Designing an antibody Fv against a Lentisphaerota phosphohistidine phosphatase

The target is phosphohistidine phosphatase from Lentisphaerota, possibly a single domain of it: MLKLFLLRHAKSSWDDISFIDIERPLGKRGLKDAPNMGKYFIKDHKKPHIIISSPARRARETAELFSDTIEYKLDKIHYDQQIYEASLDELMHLIHKIDDAFEKVMLVGHNPGFTDLANHLTSETHIDNIPTCGLFAVGFDVKSWKKIEPGKGVFLFFDYPKKH

The starting Fv, numbered sequentially along each chain: VH: EVQLLESGGRLVQPGGSLTLSCAASGFTFSDYGMSWLRQAPGKGLEWVSGIGAGDSLTYYAASVKGRFTISRDNSKNTLYLQMNSLTADDTAVYYCAKNKLKGTMFLELAYWGQGTLVTVSS VL: DIQMTQSPSTLSASVGDRVNITCRASQSILKYLAWYQQKPGKAPKFLMYKASTLHTGVPSRFSGSGSGTEFTLTISSLQPDDFATYYCQHTIMYPATFGQGTKVEIK

A model of the two together, with the target as the first chain:
């Protein structure tokens, strides 16, 4: 079973309006939530085989804090510009190109694309929103990422900071 | 045998400009984040600017943002700091430093150069 | 920005003494704290990271503790080579900031 984990970046800061969007950092809440969500994840789940992140500062900071907490090597995080503010169609294209050597893949990115993707991949589940640092997991009973089809995903779990 | 060698420090008048260089060897330069730091005479350490691995984003302390520009030339294994609109408060020894780990935003500054002195005085 | 505050500013001690240097962050930095040692006229030396992990080659008489906002560097038995200025620095995110330093002097 292929497993896809969608992690929305943690809460960013608006305290310094001089930052352009891609450079906006995590805020105090985001710095707390990212490692905490890593602790909750690794308690019940094994590490992803690969983590692929948007290069936006808030996503990269989320990915690094989460990865350090779950003992995933930081130099093994891959950064892909295509995730930054990606549409549903762009995310589907990216997923279909994932190397089949990786069975457990985590993407770190942004709404609305991640919420749209979560709802697109499952038929039995509908969510209004993946909150900041929210983690949506879906499984696929296929052997190749290029064979993933809309509505064929099996909902695995949905976790987020306020659940704790 | 990581080696970092800063150069370009000199006496400059207030309002002037100056470019510092840091020649790096003993590691794959493009894989690591780099920082500039400074220390005014008799004062503590201040982080000034950083640049991530590869062609990644740049970062600045509030005291220098808008006046200083960090850059790197990975083909020459060289880090640069362009300093504009200098004031007496910029008088310091400037250090180049390398992050401990590849490709990370954590700022563990494991290796430092010997520093280069910038003096801003009329 | 995260502010780092060290105490004391200066500490007088004799060889063999146990010394403690305190570092406080203006907000939680979890465990993401580094310590540096600097002697006059020389670049800082990386001593410790993640609050308590010694850098390679650092003597075991150095130890660190703390998390969140409060951290301590301890030298269990001060040696002649340890008279220097010590700095803490958070490593959690850009921009990095340093404490003001603690000078350890011979009594």

All structures and binding changes described here were computed by a model, not measured.

1. Heavy-chain Leu101 to Arg and Thr104 to Ser, both in CDR-H3, were together predicted to improve binding. Leu101 had made no steady target contact, whereas the long, positively charged Arg formed a salt bridge with target Asp68. Ser104 gave up the threonine's hydrogen bond to target Glu64 and only grazed Glu64 and Leu74. Three other contacts disappeared: heavy-chain Leu57 against target Glu23, the heavy-chain Gly103 backbone hydrogen bond to target Arg60, and the light-chain Lys31 salt bridge to Asp68. This mutant alone could not apportion credit between its substitutions. It became the reference, the design on which further mutants were built and judged.

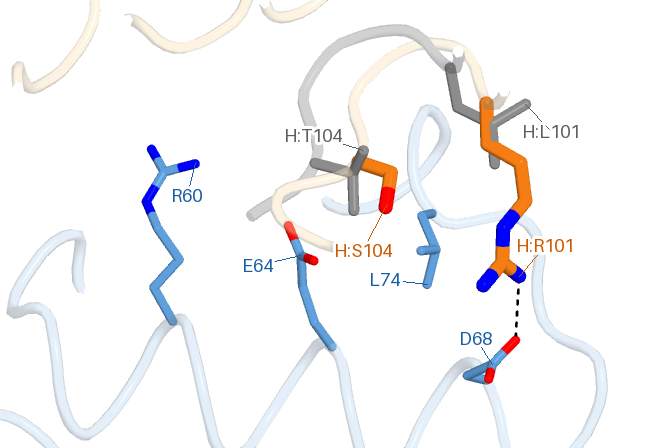
Heavy-chain Leu101 to Arg and Thr104 to Ser with target Arg60, Glu64, Asp68 and Leu74; in close-ups, old side chains are gray, new ones orange and target residues blue. In every panel, a dashed line is a polar contact in that particular model; a bond that most other predictions lack is treated as absent in the text.

2. Heavy-chain Lys102 to Phe, in CDR-H3, was disfavored by the calculation. Lysine had both packed against target Asp75 and formed a salt bridge with it. Phenylalanine kept only the packing, probably a poor exchange beside a carboxylate, even though heavy-chain Leu57 regained its contact with target Glu23. Lys102 stayed.

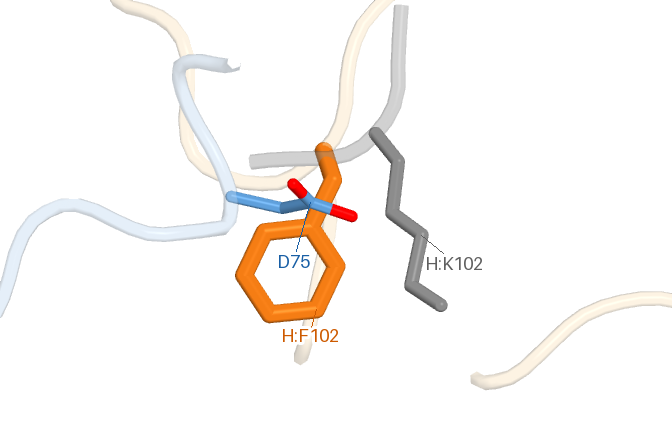
Heavy-chain Lys102 to Phe with target Asp75.

3. With heavy-chain Arg101 to Thr, the Fv was predicted to bind worse. The short, neutral threonine lost the salt bridge to target Asp68 and merely brushed target Leu74. Light-chain Lys31 resumed its own bridge to Asp68 but apparently could not compensate, suggesting that arginine's reach and charge were useful here. Arg101 was retained.

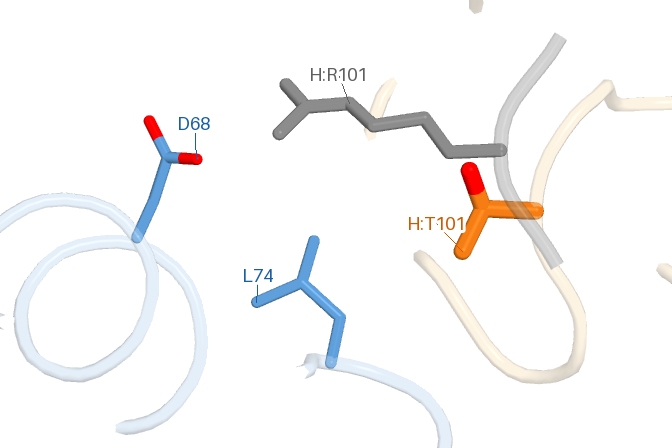
Heavy-chain Arg101 to Thr with target Asp68 and Leu74.

4. Heavy-chain Gly103 to Tyr and Phe106 to Asp, both in CDR-H3, were jointly predicted to be very harmful. The model could no longer place the Fv reliably, so only the old contacts offered clues. Gly103 had lain at the edge of contact with target Glu64, Leu74 and Asp75, while Phe106 had packed against Glu64, Leu65, Asp68 and Leu74. Aspartate would put a negative charge beside two acids, and tyrosine might crowd the loop. Either could have been responsible, and neither was kept.

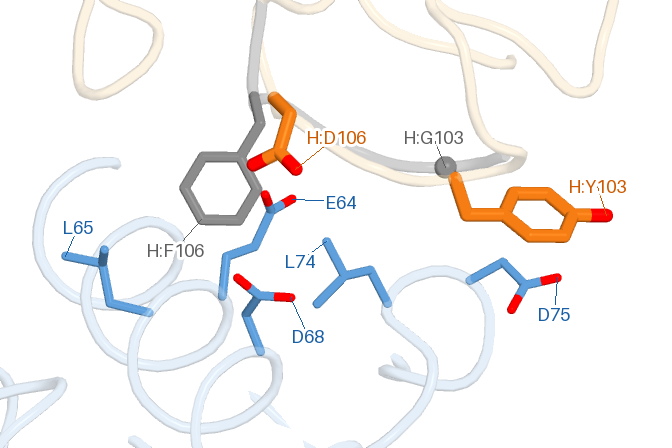
Heavy-chain Gly103 to Tyr and Phe106 to Asp, overlaid on the reference pose, with target Glu64, Leu65, Asp68, Leu74 and Asp75.

5. Heavy-chain Met105 to Lys, in CDR-H3, was predicted to impair binding. Methionine had packed against target Arg60 and Glu64, with its backbone hydrogen-bonded to Glu64. Lysine preserved both Glu64 contacts but brought its positive charge close to Arg60. Repulsion was the likely cost, a reminder that a site rich in acids can still hold basic neighbors. The reference was unchanged.

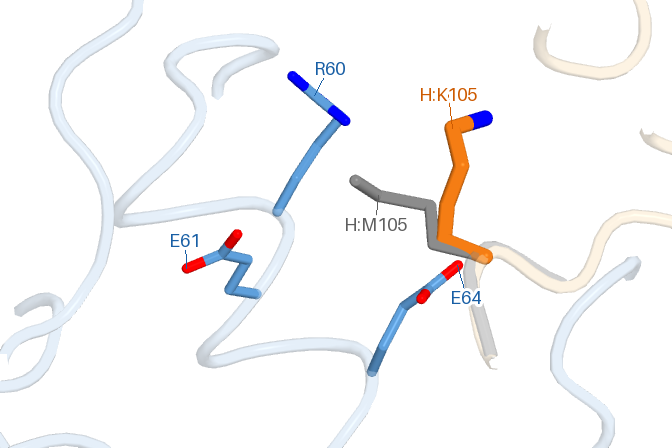
Heavy-chain Met105 to Lys with target Arg60, Glu61 and Glu64.

6. The calculation strongly disfavored heavy-chain Phe106 to Val. No dependable binding pose emerged. Valine is hydrophobic, but it was probably too small to replace a ring spanning target Glu64, Leu65, Asp68 and Leu74. Unlike mutant 4, this one isolated position 106 and showed that losing the phenylalanine could by itself unsettle the modelled complex. Phe106 remained.

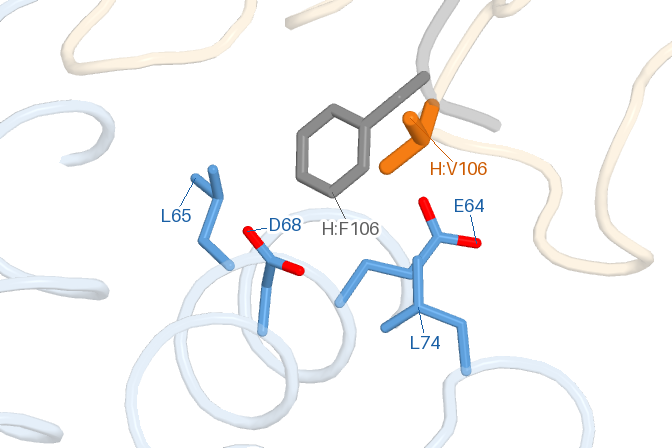
Heavy-chain Phe106 to Val with target Glu64, Leu65, Asp68 and Leu74.

7. Light-chain Met93 to Phe, in CDR-L3, was favored by the calculation. Methionine had packed only against target Leu31. The ring kept that contact and extended to Glu61, Glu64 and Leu65, while heavy-chain Met105 picked up packing against target Arg57. A broad, rigid side chain plausibly covered the two leucines and the nonpolar stems of the glutamates more fully. This mutant became the reference.

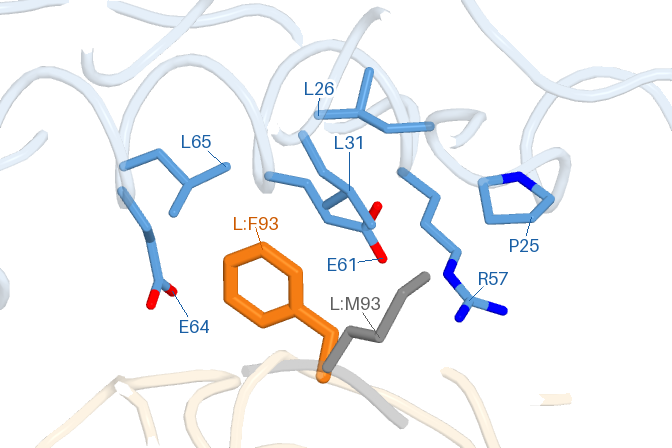
Light-chain Met93 to Phe with target residues including Leu31, Glu61, Glu64 and Leu65.

8. Heavy-chain Arg101 to Glu was predicted to be harmful. Arginine had bridged to target Asp68 and, in this reference, also packed against target Leu74. Glutamate made no lasting contact, and heavy-chain Phe106 lost its packing on Asp68. As with threonine, the light-chain Lys31 salt bridge returned without rescuing the result. Both replacements pointed to a preference for a long, positive side chain, so Arg101 stayed.

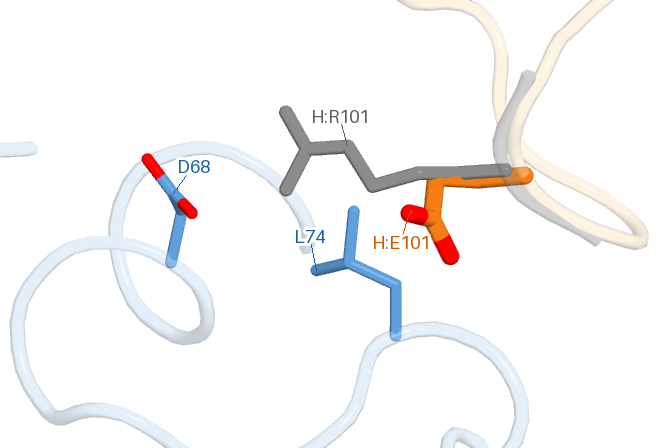
Heavy-chain Arg101 to Glu with target Asp68 and Leu74.

9. The mutant carrying heavy-chain Met105 to Ser was predicted to bind better. Serine surrendered methionine's packing against target Arg57, Arg60, Glu61 and Glu64, but kept the backbone hydrogen bond to Glu64 and added another through its hydroxyl. Neighboring heavy-chain Ser104, which had been hydrogen-bonding to Glu64 in the reference, let go. Among so many charged residues, a small neutral donor seemed to suit better than greasy methionine or positive lysine. Ser105 was carried into the new reference.

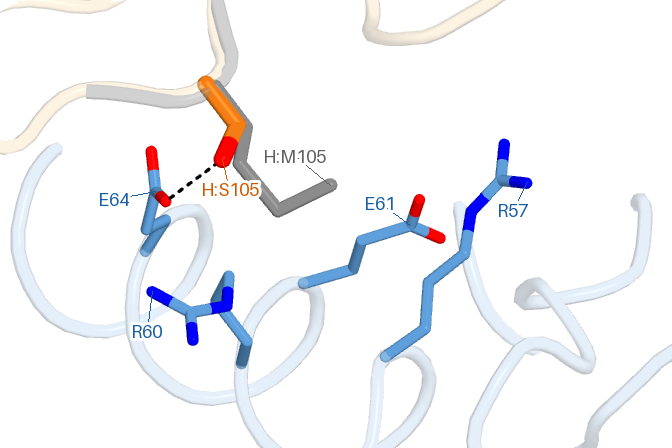
Heavy-chain Met105 to Ser with target Arg57, Arg60, Glu61 and Glu64.

10. Light-chain Tyr32 to Asn, in CDR-L1, was predicted to impair binding severely. Tyrosine had done two jobs, packing against target Leu65 and Asp68 and hydrogen-bonding to Asp68. Asparagine can also donate hydrogen bonds, but it presumably lacked the reach and surface required. The mutant's position on the target was uncertain, and Tyr32 was kept.

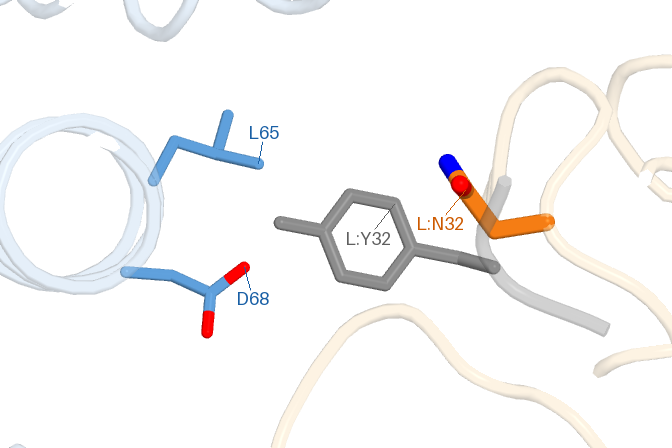
Light-chain Tyr32 to Asn with target Leu65 and Asp68.

11. Combining heavy-chain Ser104 to Lys with Ser105 to Tyr gave an Fv predicted to bind far worse. Ser104 had only skimmed target Glu64 and Leu74, while Ser105 had made two hydrogen bonds to Glu64. Two larger side chains may have crowded the loop off this helix, but with no trustworthy pose and both changes made at once, the cause stayed open. Both serines were retained.

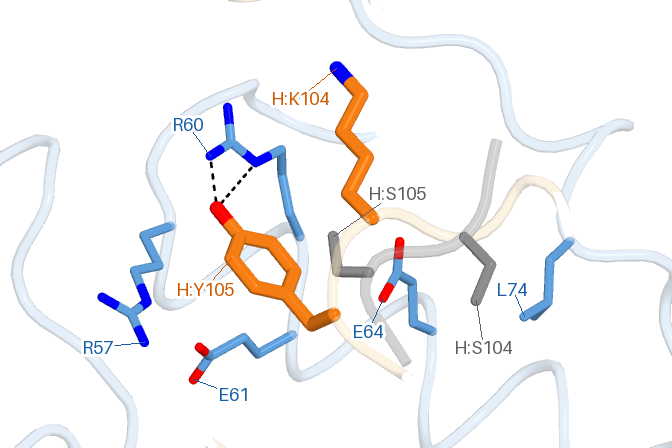
Heavy-chain Ser104 to Lys and Ser105 to Tyr with target Arg57, Arg60, Glu61, Glu64 and Leu74.

12. Heavy-chain Asp55 to Gly, in CDR-H2, was heavily disfavored by the calculation. The model found no convincing placement, although Asp55 had made no steady target contact. The contacts therefore did not explain the result; a change in loop shape or flexibility was only a possibility. Asp55 stayed.

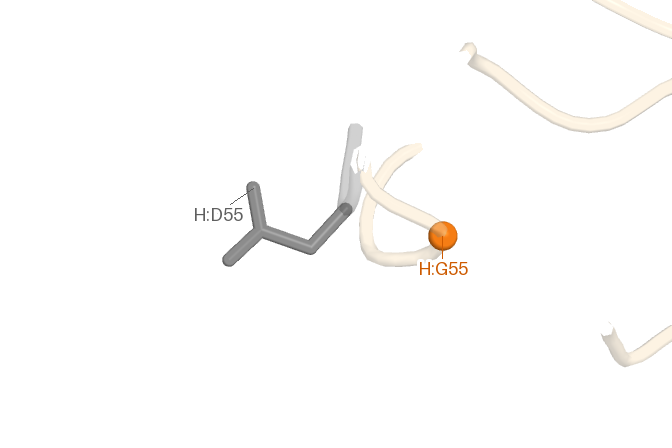
Heavy-chain Asp55 to Gly, overlaid on the reference pose, with no target residue near enough to draw.

13. For light-chain Lys50 to Leu, in CDR-L2, the predicted effect was very harmful. Lysine had formed a salt bridge with target Asp68, which uncharged leucine could not reproduce, and the complex could no longer be modelled with confidence. Asp68 seemed to need this partner even with heavy-chain Arg101 and light-chain Tyr32 available. The reference kept Lys50.

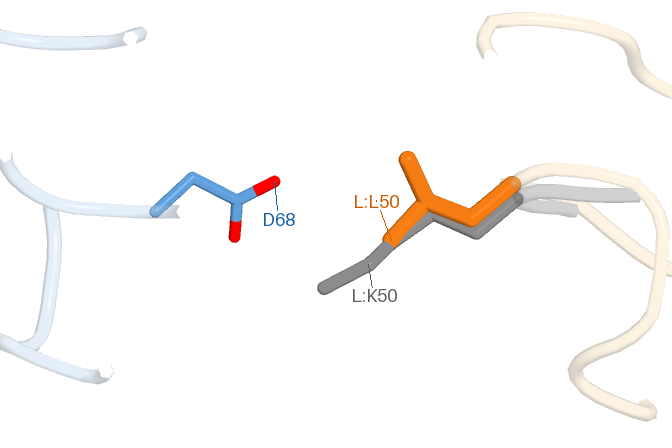
Light-chain Lys50 to Leu, overlaid on the reference pose, with target Asp68.

14. Heavy-chain Ser104 to Thr, a return to the starting residue, was predicted to impair binding. Where serine had made only glancing contact, threonine hydrogen-bonded to target Glu64 and packed against Leu74. Elsewhere, heavy-chain framework Lys65 lost its hydrogen bond to target Ser18. The added methyl may have shifted the fit, though the contacts gave no clear explanation. Serine was preferred in this background despite touching less, and it was kept.

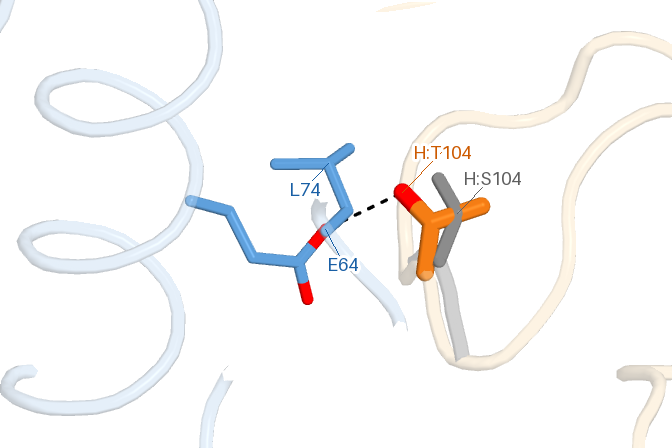
Heavy-chain Ser104 to Thr with target Glu64 and Leu74.

15. Heavy-chain Leu57 to Tyr, in CDR-H2, was predicted to be harmless, leaving binding about the same. Leucine had packed against target Glu23, whereas tyrosine lay against Arg60, and the hydrogen bond from heavy-chain Lys65 to target Ser18 was lost. The gains and losses apparently balanced, and the reference kept Leu57.

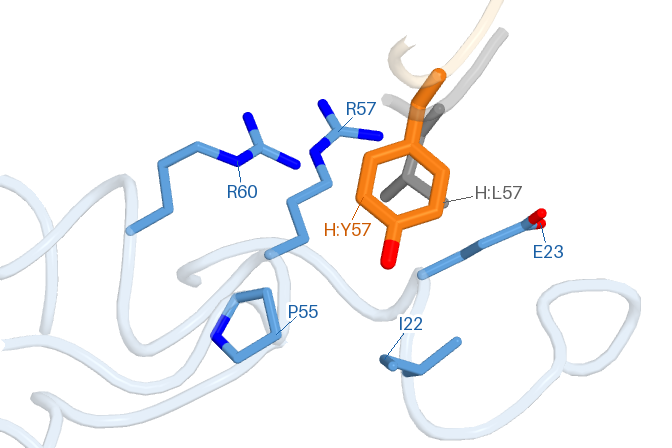
Heavy-chain Leu57 to Tyr with target residues including Glu23 and Arg60.

The best design was mutant 9, carrying heavy-chain Leu101 to Arg, Thr104 to Ser and Met105 to Ser, plus light-chain Met93 to Phe. It had a confidently modelled interface and was predicted to bind far better than the starting Fv.

Its sequence was: VH: EVQLLESGGRLVQPGGSLTLSCAASGFTFSDYGMSWLRQAPGKGLEWVSGIGAGDSLTYYAASVKGRFTISRDNSKNTLYLQMNSLTADDTAVYYCAKNKRKGSSFLELAYWGQGTLVTVSS VL: DIQMTQSPSTLSASVGDRVNITCRASQSILKYLAWYQQKPGKAPKFLMYKASTLHTGVPSRFSGSGSGTEFTLTISSLQPDDFATYYCQHTIFYPATFGQGTKVEIK

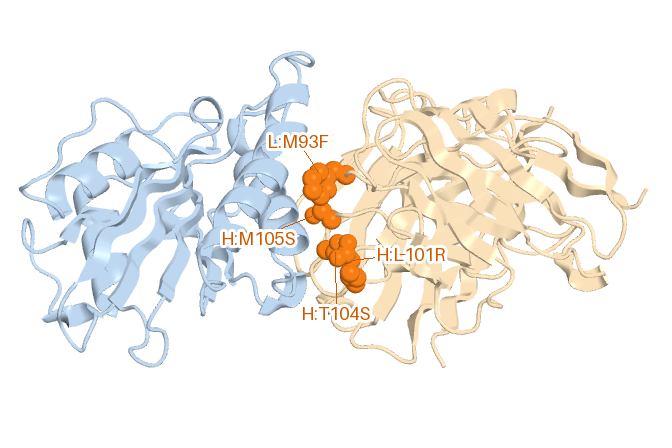
The whole final complex, with the target pale blue, the Fv pale orange and side chains that differ from the start as orange spheres.

The predictions favored a binder centered on the target helix bearing Glu64, Leu65 and Asp68. Around Asp68 they favored positive side chains at heavy-chain 101 (Arg) and light-chain 50 (Lys), together with the ring and hydroxyl of light-chain Tyr32. The nonpolar surface called for large aromatics: heavy-chain Phe106 over target Leu65 and Leu74, and light-chain Phe93 over Leu31 and Leu65. Small serines were preferred at heavy-chain 104 and 105, the latter hydrogen-bonding to Glu64, and lysine was preferred at heavy-chain 102 beside target Asp75. Heavy-chain 57 accepted either leucine or tyrosine.

The calculation disfavored shrinking the aromatics at heavy-chain 106 or light-chain 32, removing the positive charges at heavy-chain 101 and 102 or light-chain 50, placing lysine near target Arg60, and enlarging both serines together. It also disfavored replacing heavy-chain Asp55 with glycine, so a residue without target contacts was not necessarily free to change.